The target was subunit IIB of a PTS sugar transporter from Bacillota, a component of the bacterial system that phosphorylates sugars as it imports them. Its site was a largely acidic surface formed by two helical stretches and a loop. The binder was a nanobody, numbered here sequentially along its chain rather than by an antibody scheme. All structures and outcomes were computed, with the effect of each sequence change inferred from prediction rather than measured.

Target sequence: MKPTILVCCASSVATSTIVAGKVREILDDQGFDVEVIQSSFAEMNSKIEMRHPCLIMVTGAVSTPEDIPALVATPFLTGIGKEAIIEKMCEIVGQAVAGK

Starting nanobody: QVQLQESGGGLVQAGGSLRLSCAASGYTFSKYNHGWYRQAPGKEREFVAAIGAFGGTRYADSVKGRFTISRDNAKNTVYLQMNSLKPEDTAVYYCAARRLGGKEYSYWGQGTQVTVSS

A model of the two together, with the target as the first chain:
Amino acid sequence: MKPTILVCCASSVATSTIVAGKVREILDDQGFDVEVIQSSFAEMNSKIEMRHPCLIMVTGAVSTPEDIPALVATPFLTGIGKEAIIEKMCEIVGQAVAGK
Amino acid sequence: QVQLQESGGGLVQAGGSLRLSCAASGYTFSKYNHGWYRQAPGKEREFVAAIGAFGGTRYADSVKGRFTISRDNAKNTVYLQMNSLKPEDTAVYYCAARRLGGKEYSYWGQGTQVTVSS
Repeated sequence: MKPTILVCCASSVATSTIVAGKVREILDDQGFDVEVIQSSFAEMNSKIEMRHPCLIMVTGAVSTPEDIPALVATPFLTGIGKEAIIEKMCEIVGQAVAGK
Repeated sequence: QVQLQESGGGLVQAGGSLRLSCAASGYTFSKYNHGWYRQAPGKEREFVAAIGAFGGTRYADSVKGRFTISRDNAKNTVYLQMNSLKPEDTAVYYCAARRLGGKEYSYWGQGTQVTVSS
């Protein structure tokens, strides 16, 4: 089964859509066959339980499960520090794709 | 000074094989995505294959199952193994490099000719 990335933003579907779009573009560009899903903070725990993501990308202060890697995705919106987040994301997802 | 240099092209009979190499210098090879593109006379340059900085690969439908892209970070080299070659694979093949997360290829090689005779 292909890995799932959960994109979760505190307040705005528009923000989540922007981040999810950038995540999809970068991972697709790497040739990774993955699914990117979006969530509000209110829905996050339910979607984690249903979809078992290999990575959670968040834009805000939210508690996430300790057993799933989480990255702050704010650099995708600001452009500041974007390269480092992209490298970390691709490393985590690449390991998940290789381990399947 | 960034350089991408393709090699390994040539004339081959249909059904044959060639291995293209792209030797790279002047940038941090491991942080770049790489690709192969090709252009036949009178046609637009078209995508052939790509390999991400983290090893994921993509292929054009026309070459899937026949071509394999790979990379060797220790040698700063990208390879394209081309098997079961067809006359329609005849083209100049270009190696290209693009920063991880970038949208456009920043660096291109000069190309190597592949000619497949029927």

On the target, one helical stretch presented Glu25, Asp28, Asp29 and Gln30, leading into the loop residues Gly31 and Phe32. The other presented Glu83, Ile86, Glu87, Cys90, Glu91 and Gly94. The starting nanobody was the first incumbent, the best design so far, on which each new mutant was built.

The N33T+T57S mutant was predicted to be a stronger binder than the incumbent. In CDR1, Asn33 had hydrogen-bonded to the target's Asp29 and Gln30, whereas Thr33 kept only the bond to Gln30. In CDR2, Ser57 grazed Gln30 and Gly31 just as Thr57 had. Elsewhere, the binder's Leu100 gained packing against Cys90, and its Phe54 lost a backbone hydrogen bond to Gln30. The smaller side chains may have let the loops settle differently, but neither swap could be credited alone. Both were carried forward.

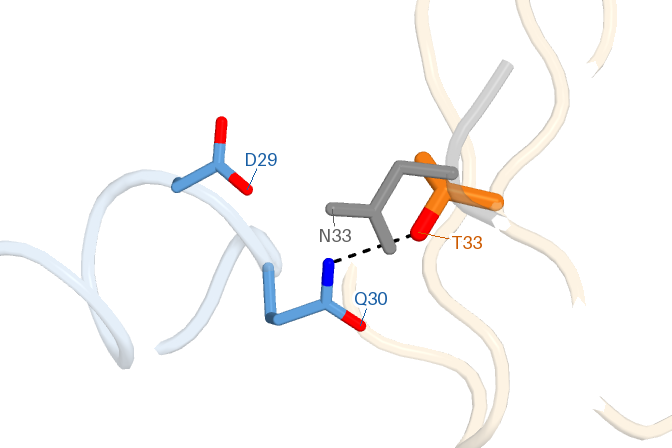
N33T near the target's Asp29 and Gln30, with the old side chain in gray, the new one in orange and target residues in blue. Each close-up shows one of several predicted models, with close polar atoms joined by dashes; the description keeps to bonds found in a majority of the models.

With G55S, predicted binding stayed put. Neither glycine nor serine at this CDR2 position made a lasting contact with the target, so the added hydroxyl apparently had nothing to engage. Gly55 was retained.

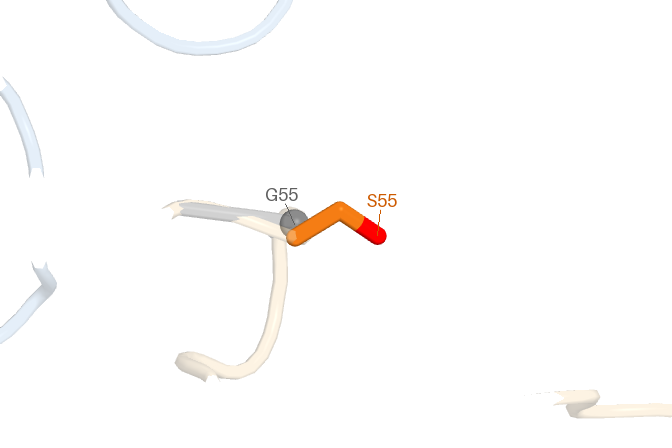
G55S, with no target residue close enough to be drawn.

Introducing R98Y gave looser predicted binding. Arg98, in CDR3, had formed a salt bridge with the target's Asp29. Tyr98 hydrogen-bonded to that residue and lay against it, but carried no charge. The binder's Phe54 and Arg58 gained packing on Phe32 and Asp29 respectively, while Leu100 lost Cys90. The extra packing seemed a poor exchange for an ion pair, and the swap was dropped.

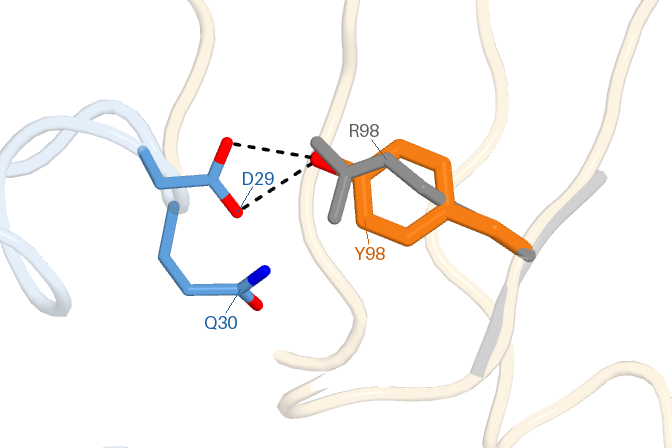
R98Y beside the target's Asp29 and Gln30.

Engineered into the incumbent, L100S sharply loosened modelled binding. Leu100, in CDR3, had rested against the target's Gln30, Ile86, Glu87 and Cys90, spanning both helical stretches. With serine there, the nanobody could not be placed reliably. A small polar side chain probably could not fill the space or cover the nonpolar surface around Ile86 and Cys90.

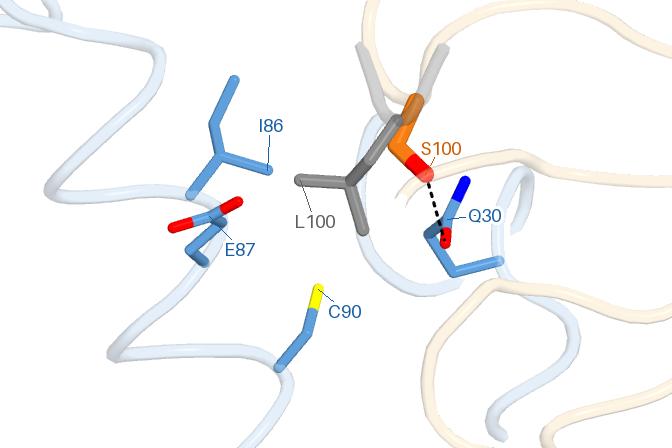
L100S with the target's Gln30, Ile86, Glu87 and Cys90.

Judged against the incumbent, the F54I mutant's predicted hold was far looser. The ring of Phe54, in CDR2, had lain across the target's Glu87, Cys90 and Glu91, and the isoleucine version had no dependable binding geometry. Hydrophobicity alone was evidently not enough. A shorter, branched side chain may have lacked the reach and flat face that this surface suited.

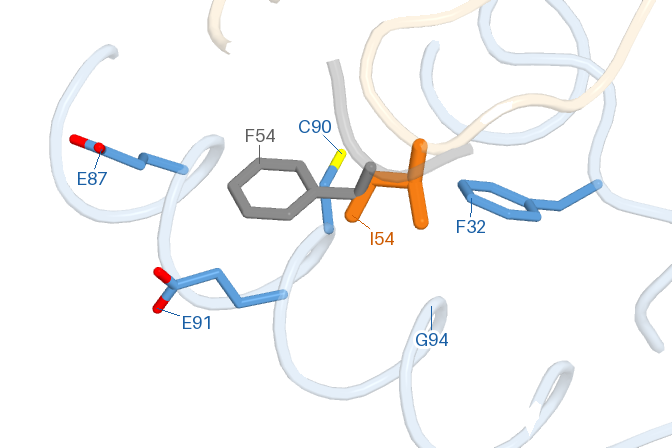
F54I among the target's Phe32, Glu87, Cys90, Glu91 and Gly94.

In the F54K+R58N mutant, the computed interaction was greatly weakened. The swaps removed both the Phe54 ring and CDR2's Arg58, which had made a salt bridge with the target's Asp29 and a hydrogen bond to its backbone. No trustworthy arrangement emerged. Lysine might have been expected to suit the nearby glutamates, but any such attraction did not rescue the pair, and the loss could not be divided between the swaps.

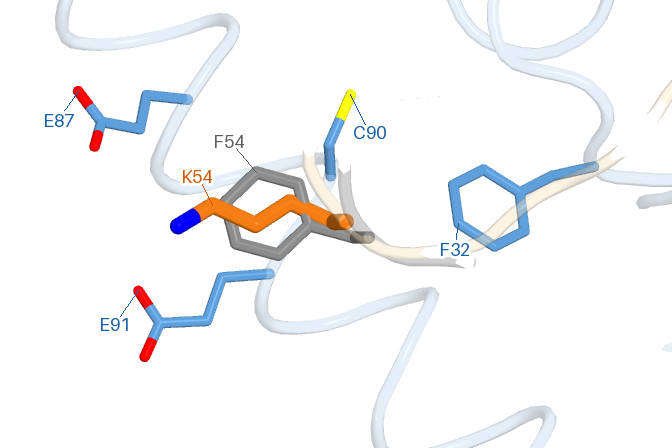
F54K with the target's Phe32, Glu87, Cys90 and Glu91.

The F54M+R58K mutant was a weaker binder than the incumbent in the prediction. Met54 kept the packing on the target's Cys90 and Glu91 but traded Glu87 for Phe32. Lys58 formed its salt bridge with Asp28 instead of Asp29, and leaned on Asp29 and Gly31 without arginine's hydrogen bond to the backbone. These conservative swaps preserved a defined interface, though either or both could have caused the decline.

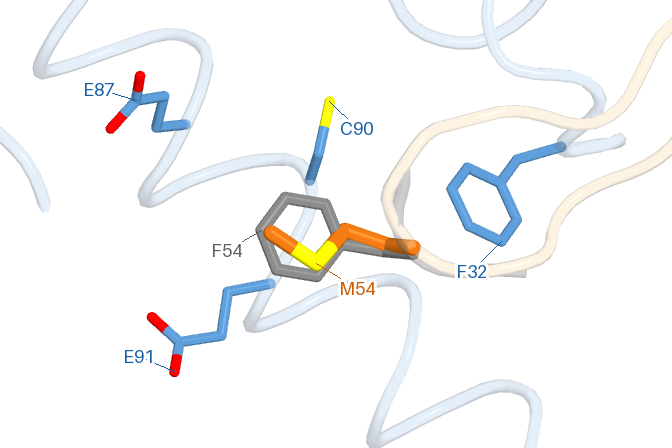
F54M with the target's Phe32, Glu87, Cys90 and Glu91.

With A53D+R99Q, predicted binding fell steeply. Ala53, in CDR2, had made a backbone hydrogen bond to the target's Gln30, and Arg99, in CDR3, a salt bridge with Glu83. The mutant's position on the target was too uncertain to read contacts from. Adding a negative charge and removing a positive one plausibly both worked against an acidic site, but their effects were not separated.

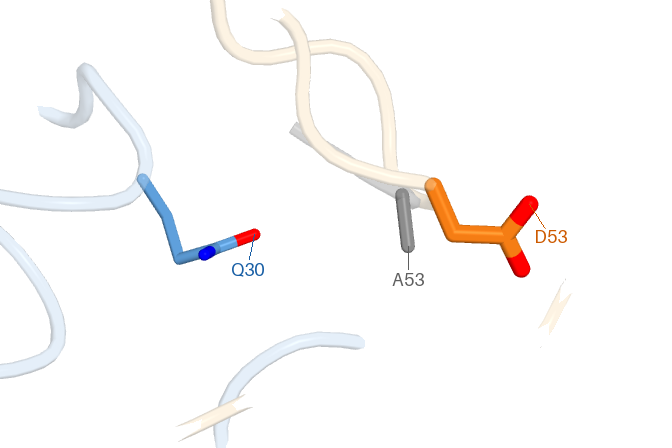
A53D next to the target's Gln30.

Introducing G52S+G56L led to much looser modelled binding. Both CDR2 glycines had only brushed the target, Gly52 at Gln30 and Gly56 at Gln30, Gly31 and Phe32. The mutant had no credible docked position. Glycine allows close approach and unusual backbone angles, so added side chains may have crowded the target or reshaped the loop.

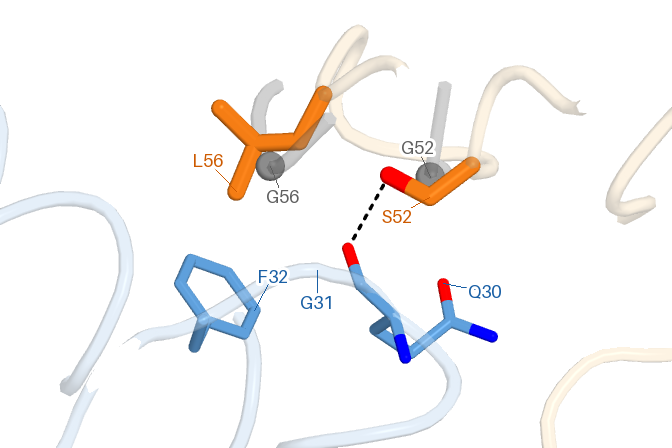
G56L and G52S near the target's Gln30, Gly31 and Phe32.

Placed in the incumbent, S57A preserved predicted binding. Where Ser57 had lightly touched the target's Gln30 and Gly31, Ala57 made a backbone-to-backbone hydrogen bond with Gly31. The serine hydroxyl appeared dispensable, but the new bond brought no clear gain, so Ser57 stayed.

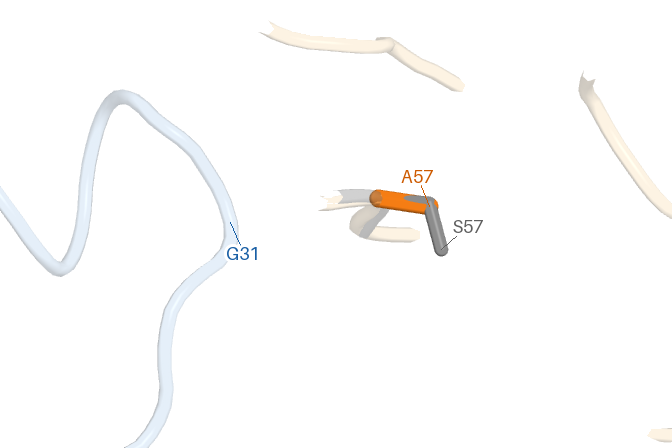
S57A beside the target's Gly31.

Against the incumbent, the S57Y mutant's computed hold was looser. Tyr57 made the same backbone bond to the target's Gly31 that alanine had, so the contacts did not explain the difference. The bulky ring may simply have been harder to accommodate.

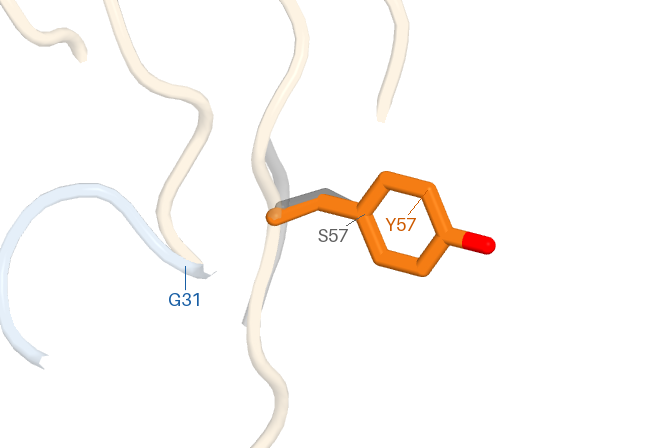
S57Y beside the target's Gly31.

In the R58V mutant, the predicted interaction was weakened. Arginine's salt bridge and hydrogen bond to the target's Asp29 both disappeared, and Val58 only skimmed Asp28, Asp29 and Gly31. A short nonpolar side chain had little to offer this acidic helix end.

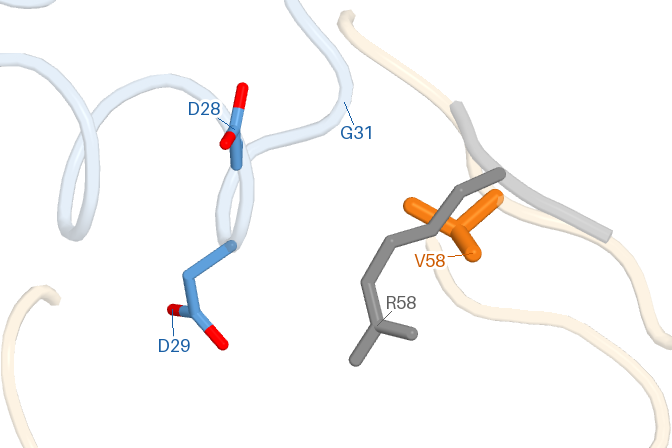
R58V with the target's Asp28, Asp29 and Gly31.

The R58Q mutant was also predicted to bind more weakly than the incumbent. Gln58 hydrogen-bonded to the backbone of the target's Asp28 and packed against Gly31, but it replaced neither of arginine's links to Asp29. Together with the valine result, this suggested that the position benefited from charge and reach, beyond mere polarity.

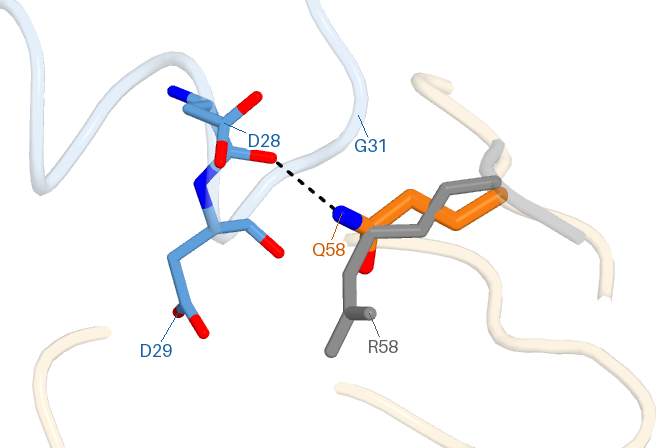
R58Q with the target's Asp28, Asp29 and Gly31.

With R98K, predicted binding went up. Lys98 kept the salt bridge to the target's Asp29, and the binder's Arg58 gained packing against that same residue. Unlike tyrosine, lysine preserved the charge, and its slimmer tip may have fitted better where two basic side chains shared one aspartate. This mutant became the incumbent.

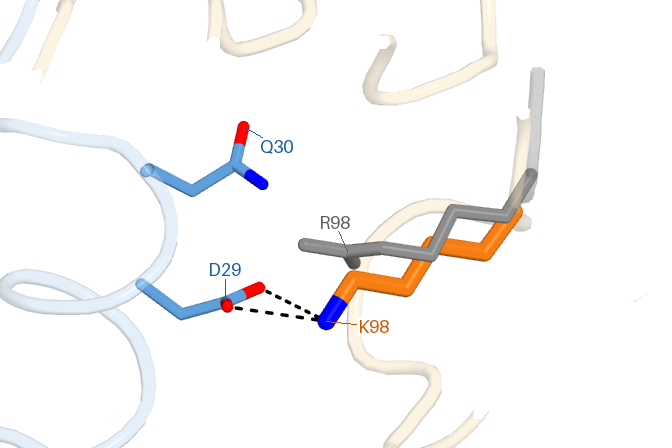
R98K beside the target's Asp29 and Gln30.

Introducing G56Y+L100S produced far looser predicted binding, with no reliable placement of the nanobody. Gly56 had sat just within reach of the target's Gln30, Gly31 and Phe32, and Leu100 had packed against Gln30, Ile86, Glu87 and Cys90. Since L100S had already been very damaging alone, the result showed only that Tyr56 did not compensate.

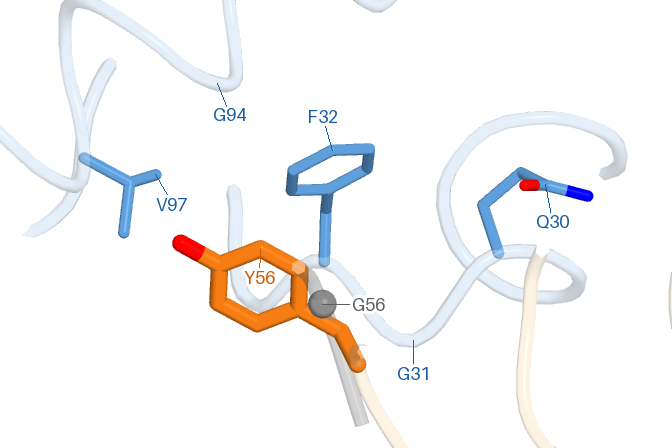
G56Y among the target's Gln30, Gly31, Phe32, Gly94 and Val97.

Built into the incumbent, A53P tightened modelled binding. Proline gave up alanine's backbone hydrogen bond to the target's Gln30 and made only slight contact there, while the binder's Ser57 gained a backbone-to-backbone bond with Gln30. The salt bridge from Arg99 to Glu83 was lost, and so appeared inessential. Proline restricts the backbone and may have held CDR2 in a favorable shape. The swap was carried forward.

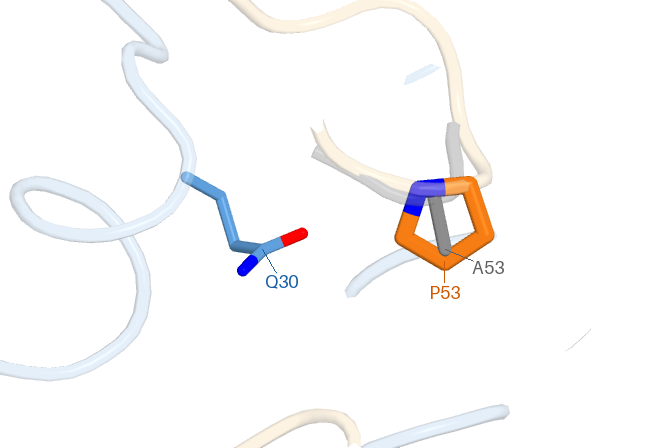
A53P next to the target's Gln30.

Compared with that incumbent, the P53V mutant's predicted hold was looser. Val53 restored the backbone bond to the target's Gln30, and the Arg99 salt bridge with Glu83 returned. However, Ser57 lost its bond to Gln30 and Leu100 its packing on Cys90. The way the loops sat seemed to matter more than the recovered polar contacts, and Pro53 was kept.

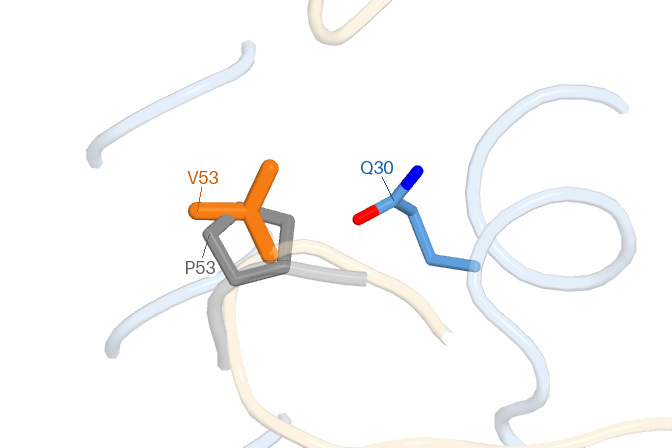
P53V next to the target's Gln30.

The best design overall carried N33T+A53P+T57S+R98K. It was predicted to bind far better than the starting nanobody, although confidence in its modelled interface was only moderate.

Final nanobody: QVQLQESGGGLVQAGGSLRLSCAASGYTFSKYTHGWYRQAPGKEREFVAAIGPFGGSRYADSVKGRFTISRDNAKNTVYLQMNSLKPEDTAVYYCAAKRLGGKEYSYWGQGTQVTVSS

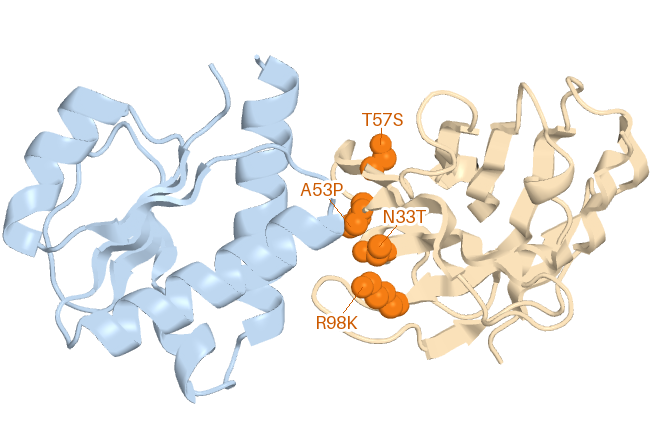
The whole final complex, with the target in pale blue, the binder in pale orange and the side chains that differ from the start as orange spheres.

For this target, the predictions favored two hydrophobic anchors: the binder's aromatic Phe54 across Glu87, Cys90 and Glu91, and its Leu100 against Gln30, Ile86, Glu87 and Cys90. They also favored two positive charges on the target's Asp29, arginine at position 58 and lysine at 98. The target's Gln30 was held by hydrogen bonds from Thr33 and the backbone of Ser57, with proline preferred at 53 and a small side chain sufficient at 57. The predictions disfavored shrinking Leu100, replacing the Phe54 ring, removing the charge at 58 or 98, and placing tyrosine at 57. On the less direct evidence of paired swaps, they also argued against adding side chains to Gly52 and Gly56 and against making the binding loops more acidic.